A binder for the PadR N-terminal domain-containing transcription regulator from unclassified Theionarchaea faces a mixed chemical problem. The site sets tyrosine rings and aliphatic side chains among acidic and basic groups, so a partner must cover nonpolar surface without stranding polar atoms away from water.

Target sequence: MEGTEFLLLLIGSLEGTIEGEARLQKLTFLATAEYKIQLPFEFARSSYGPYSGEIQYSLKEMESAGLLKEEAEEYISIFTLTEEGKREFNKIKRKFPSENERINNLIERFGRKRIHDILSYIYGRYMKPREEDVIAHDVS

The starting design is a helical minibinder of 70 residues: DEDDEELSFFLFSSPDMARDGEDGEKFRELLRRYREARAAGNKEEQEKLEQALFDVLDEVARRRFERRRR

Modelled complex:
């Protein structure tokens, strides 16, 4: 499925809004890595989990097409589907019933978790510390 | 508090955290506000600031990605 189609499904299934790009990035990683949705996003390793610049390009494409708007609150960005974005979400939902079911399962498990809990899960299951990252981890 | 220690691990355990300039100043200010909200028991503010802290870290990752493409 295309990147914009996936983001419509994800944000639409979160009732049309998501707070923070980092949450979007990490949920999208889990969609491909754990829930096996085939996506065109290439993830690079960062010190704070996986990151894909293609997700940002897809968000900008959706804004240009009038499907999404980004609004800044005091501390974070909020991404909200427009009315046209919601109509497109309903079409995509019917086009991809299997992926929609997998996204609903993802959201049920991770959609309400704090971002650091999501990252802790990803780090422990999908990532090893880079050998060049020599940092003391005595945090207890 | 175990949650605070895990958050500190993620926020301070990377060379990206030693960054100077505008990103570093923004990150440190948000972290200061996070700690104040936690001390006051303001869970809603804590969660908003936590989200904002990780958004700043992704902004740093985005800028690294953009530099590689040049």
């Amino acid at each position: 499925m295309e990147g914009t189609e996936f983001l419509l499904l994800l944000i639409g299934s979160l009732e049309g809004t998501i707070e923070g790009e980092a949450r979007l990035q990490k949920l999208t990683f889990l969609a491909t890595a754990e829930y096996k949705i085939q996506l065109p996003f290439e993830f690079a390793r960062s010190s704070y989990g996986p990151y894909s610049g293609e997700i940002q390009y897809s968000l900008k494409e959706m804004e240009s097409a009038g499907l999404l708007k980004e609004e800044a609150e005091e501390y974070i960005s909020i991404f909200t589907l427009t009315e046209e974005g919601k109509r497109e979400f309903n079409k995509i939902k019917r086009k991809f019933p299997s992926e929609n079911e997998r996204i609903n399962n993802l959201i049920e498990r991770f959609g309400r978790k704090r971002i650091h809990d999501i990252l802790s899960y990803i780090y422990g299951r999908y990532m090893k510390p880079r050998e060049e990252d020599v940092i003391a981890h005595d945090v207890s | 508090d175990e949650d605070d220690e895990e958050l500190s691990f993620f926020l301070f355990s990377s060379p990206d955290m030693a960054r100077d300039g505008e990103d570093g100043e923004k990150f440190r200010e948000l972290l200061r506000r996070y700690r104040e909200a936690r001390a006051a028991g303001n869970k809603e503010e804590q969660e908003k600031l936590e989200q904002a802290l990780f958004d700043v870290l992704d902004e740093v990752a985005r800028r690294r990605f953009e530099r590689r493409r040049r």

All structures and outcomes here are predicted by computer, and none has been checked in the laboratory.

## Mutant 1: S14I

Q: Binder S14, in helix 1, rests against target Y48. What does isoleucine do here?

A: The predicted effect is neutral, and the starting design stays. I14 meets the same ring, apparently gaining little from its extra carbons.

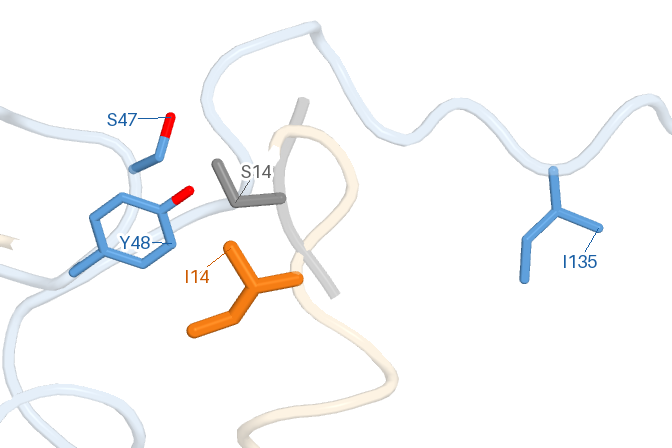
S14I near target S47, Y48 and I135, with the old side chain gray, the new one orange and target residues blue. Throughout, dashed lines are the polar contacts of just the one model drawn; the description keeps to bonds found in a majority of the models.

## Mutant 2: F9Y

Q: Binder F9, also in helix 1, touches target V139. Does adding a hydroxyl matter?

A: Little changes in the prediction, and F9 is retained. Y9 finds no lasting partner, so the V139 contact seems dispensable.

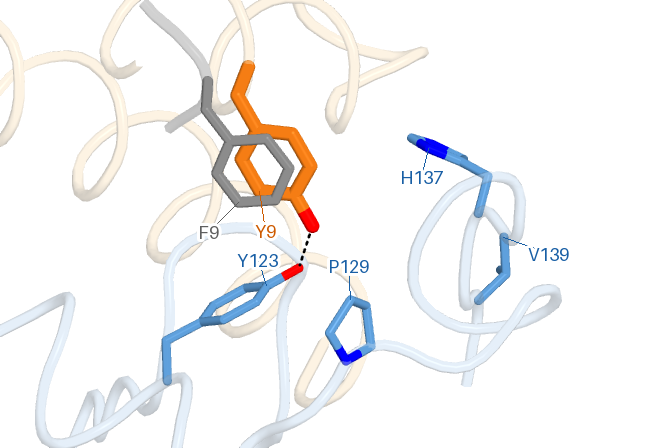
F9Y with target Y123, P129, H137 and V139.

## Mutant 3: D55F

Q: In helix 3, binder D55 lies against target G20 and hydrogen-bonds to the backbone of E21 and A22. How does phenylalanine compare?

A: Its predicted effect is negative, so D55 stays. The mutant cannot be placed reliably on the target, plausibly because a bulky ring cannot replace those hydrogen bonds.

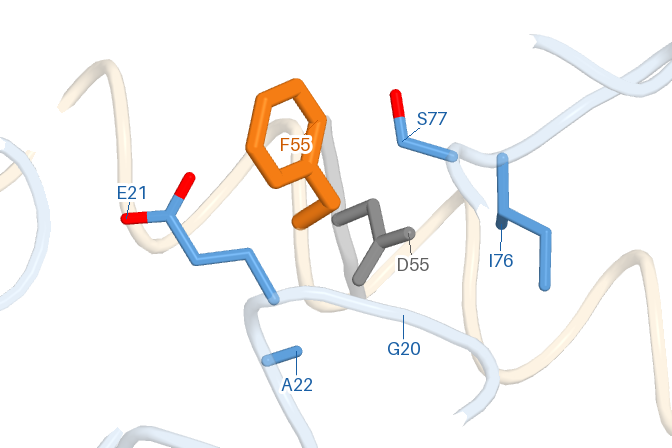
D55F with target G20, E21 and A22.

## Mutant 4: F65W

Q: Binder F65, late in helix 3, contacts target G53 and Y57. What follows from a larger ring?

A: The predicted effect is positive, making this the best design so far. W65 spreads across target E42, A44, Y51, S52, G53 and E54, suggesting that the broad indole covers this patch more fully.

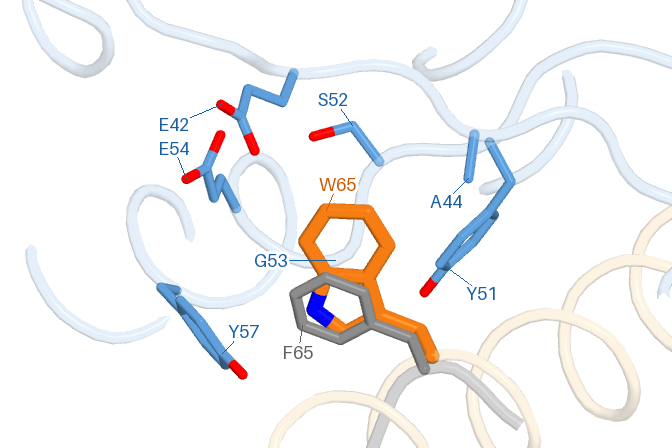
F65W with target E42, A44, Y51, G53 and Y57.

## Mutant 5: S13N

Q: Binder S13, in helix 1, only grazes target S47 and Y48. What about the longer asparagine?

A: The prediction is level with the F65W design, which stands. N13 makes a backbone hydrogen bond with target S47, perhaps merely replacing one to water.

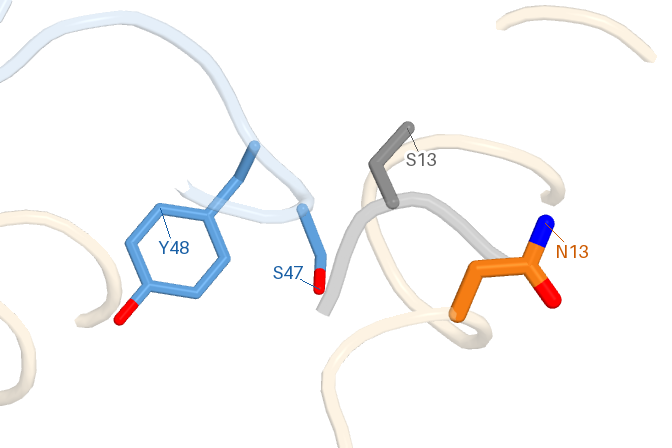
S13N beside target S47 and Y48.

## Mutant 6: E50N

Q: Binder E50, in helix 3, forms a salt bridge with target R114 and touches I115 and H116. What happens with a shorter, uncharged residue?

A: The predicted effect is negative, and E50 is kept. N50 loses the bridge and scarcely reaches the other two residues. Binder E2 and E6 now pair with target R114, apparently without making up for the lost charge and reach here.

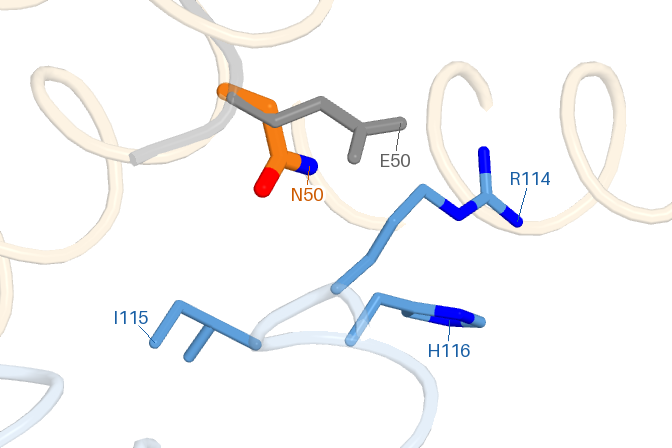
E50N with target R114, I115 and H116.

## Mutant 7: D58P

Q: Midway along helix 3, binder D58 contacts target A22 and Y51 and pairs with the charge of target K26. How does proline fare?

A: Its predicted effect is strongly negative, and it is dropped. No dependable bound arrangement emerges. Proline lacks a backbone amide hydrogen and probably distorts the main contact helix.

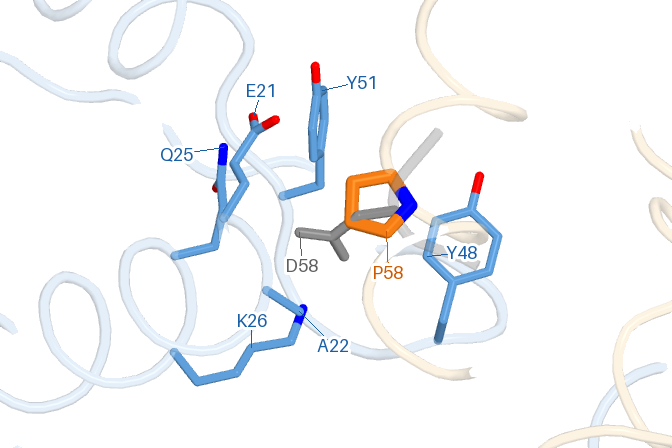
D58P with target A22, K26 and Y51.

## Mutant 8: R69N

Q: At the end of helix 3, binder R69 now forms a salt bridge with target E42. What does asparagine change?

A: The predicted effect is negligible, so R69 remains. N69 has no stable target contact; a salt bridge at a helix end may be too exposed to contribute much.

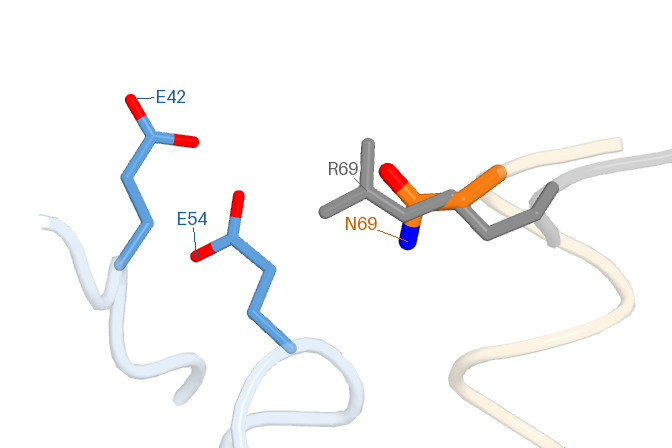
R69N near target E42 and E54.

## Mutant 9: D58T

Q: Binder D58 still meets target A22, Y51 and K26. What if it becomes threonine?

A: A positive predicted effect makes this the best design so far. T58 gives up the salt bridge and sits against target E21, A22 and Y51. The binder shifts, and its D55 gains a hydrogen bond to the backbone of target S77. A small, uncharged residue may suit the neighborhood of acidic E21, provided the helix stays intact.

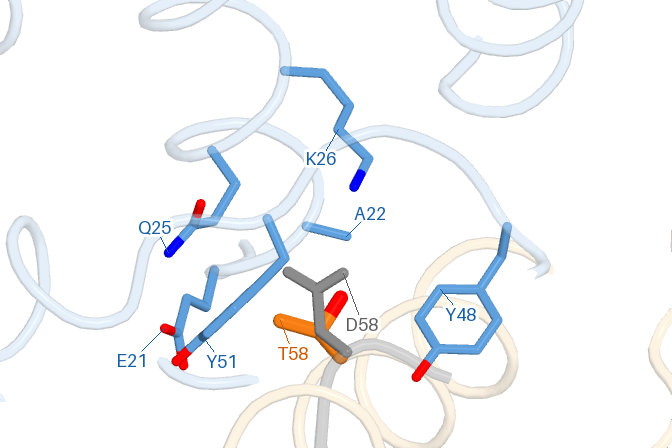
D58T with target E21, A22, K26 and Y51.

## Mutant 10: A61D

Q: Binder A61, in helix 3, touches target Y48 and Y51, with a backbone hydrogen bond to Y48. How is aspartate received?

A: The predicted effect is neutral, leaving A61 in place. D61 keeps target Y51 and hydrogen-bonds to S46 but loses Y48, possibly an even trade.

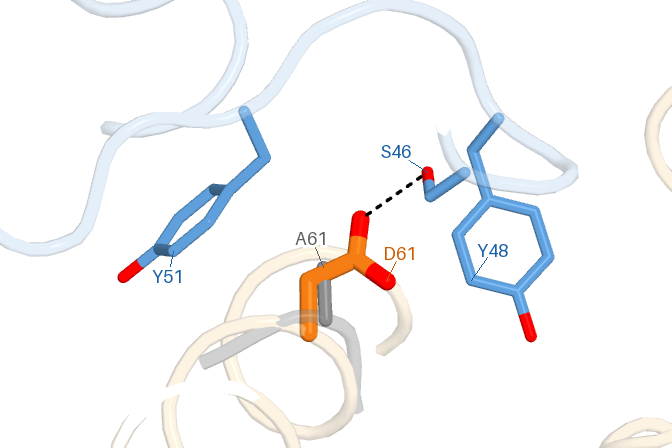
A61D among target S46, Y48 and Y51.

## Mutant 11: D4L/L30I

Q: Binder D4, in helix 1, brushes target R114, while binder L30, in helix 2, leans on target Y75. What do the two mutations do together?

A: They make no appreciable predicted difference, and neither is kept. L4 has no regular partner, while I30 preserves the Y75 contact, as a similar hydrophobic residue might. Their separate effects are unknown.

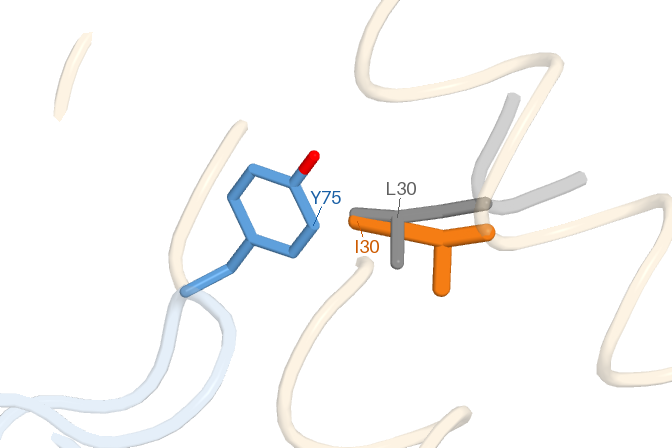
L30I beside target Y75.

## Mutant 12: F12R

Q: Binder F12, in helix 1, has no persistent contact with the target. What does arginine do there?

A: The predicted effect is positive, and F12R joins the best design so far. R12 also lacks a partner, so its own contacts do not explain the result. The effect may be indirect: the binder shifts, bringing its E6 to target R114 and H116, and its F9 to target L119, while some other contacts lapse.

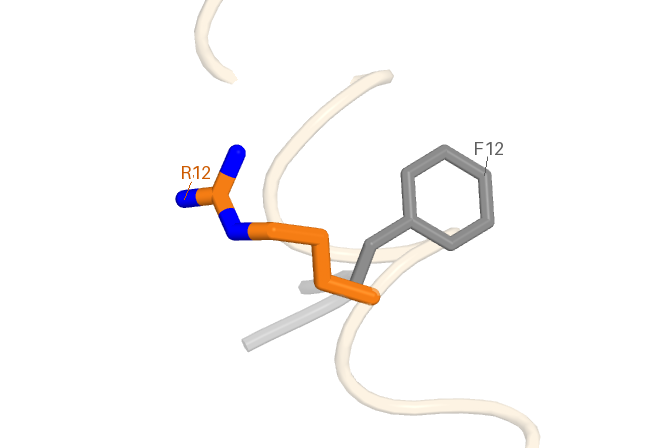
F12R, with no target residue near enough to draw.

## Mutant 13: L30D

Q: Binder L30 still rests on target Y75. What comes of placing a carboxylate there?

A: L30D has a negative predicted effect and is discarded. D30 hardly reaches the ring, though other binder residues pick up contacts with it. Since isoleucine is tolerated in D4L/L30I, this position seems to prefer nonpolar side chains.

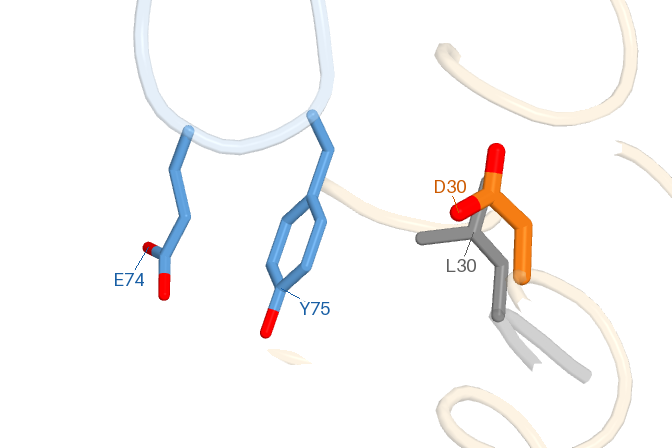
L30D near target E74 and Y75.

## Mutant 14: E6V/E59R

Q: Binder E6, in helix 1, forms a salt bridge with target R114 and touches H116; binder E59, in helix 3, has no consistent partner. What if both acids are replaced?

A: Together their predicted effect is positive, and both mutations carry forward. V6 keeps only the H116 contact, R59 skims target Y75, and binder R62 gains a hydrogen bond to target Q56. Less negative charge may suit the site's acidic groups, but neither mutation can be credited alone.

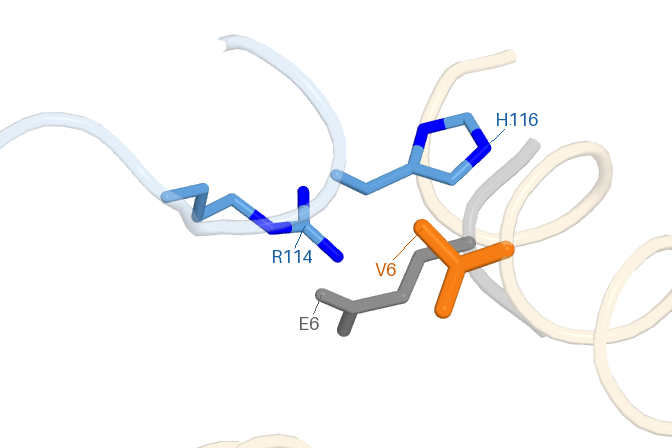
E6V with target R114 and H116.

## Mutant 15: K26D

Q: The binder's own K26, in helix 2, lies along target Y75. Does reversing its charge matter?

A: The prediction is essentially unchanged, and lysine stays. D26 still touches Y75, suggesting that this contact does not depend on a positive charge.

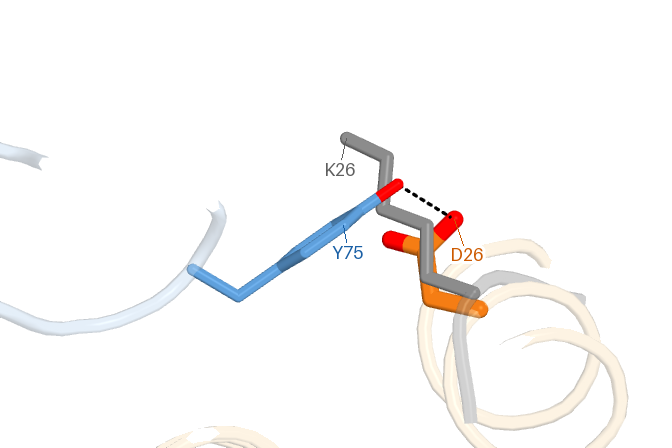
Binder mutation K26D beside target Y75.

## Mutant 16: A61V

Q: Binder A61 now contacts just target Y51. How does valine compare?

A: The predicted effect is positive, and A61V is adopted. V61 reaches target S46, Y48 and Y51, while binder S13 settles against Y48. Its branched, nonpolar side chain probably fills the space by the tyrosines better than alanine or aspartate does.

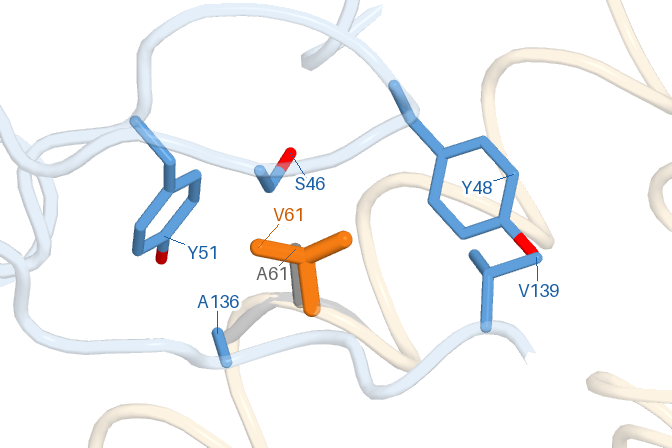
A61V among target S46, Y48 and Y51.

## What the target favors

The best design overall carries E6V/F12R/D58T/E59R/A61V/F65W. It is predicted to be far better than the start, with a confidently modelled interface.

Final sequence: DEDDEVLSFFLRSSPDMARDGEDGEKFRELLRRYREARAAGNKEEQEKLEQALFDVLTRVVRRRWERRRR

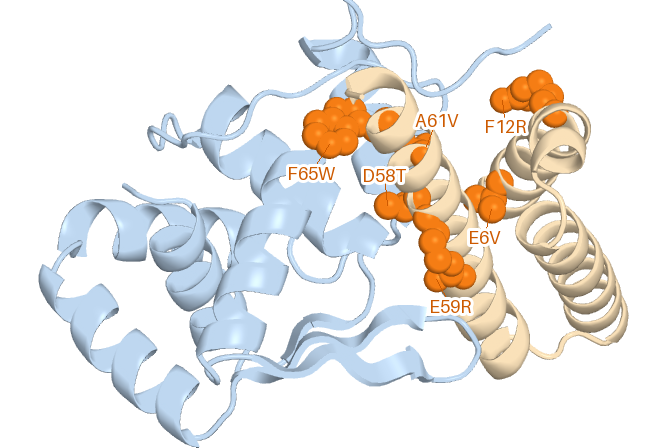
The whole complex, with the target pale blue, the binder pale orange and side chains that differ from the start as orange spheres.

The predictions favor an interface carried by binder helix 3. It offers glutamate at 50 to target R114, aspartate at 55 to the target backbone at E21, A22 and S77, and small, uncharged threonine at 58 beside target E21. Valine at 61 meets target Y48 and Y51, and tryptophan at 65 covers target Y51, G53 and Y57. Elsewhere in the binder, the predictions favor a nonpolar residue at 30, arginine at 12, and V6 with R59 as a pair.

They disfavor proline at 58, phenylalanine at 55, asparagine at 50 and aspartate at 30. A new hydrogen bond, as at binder positions 13 and 61, is not by itself enough to improve predicted binding.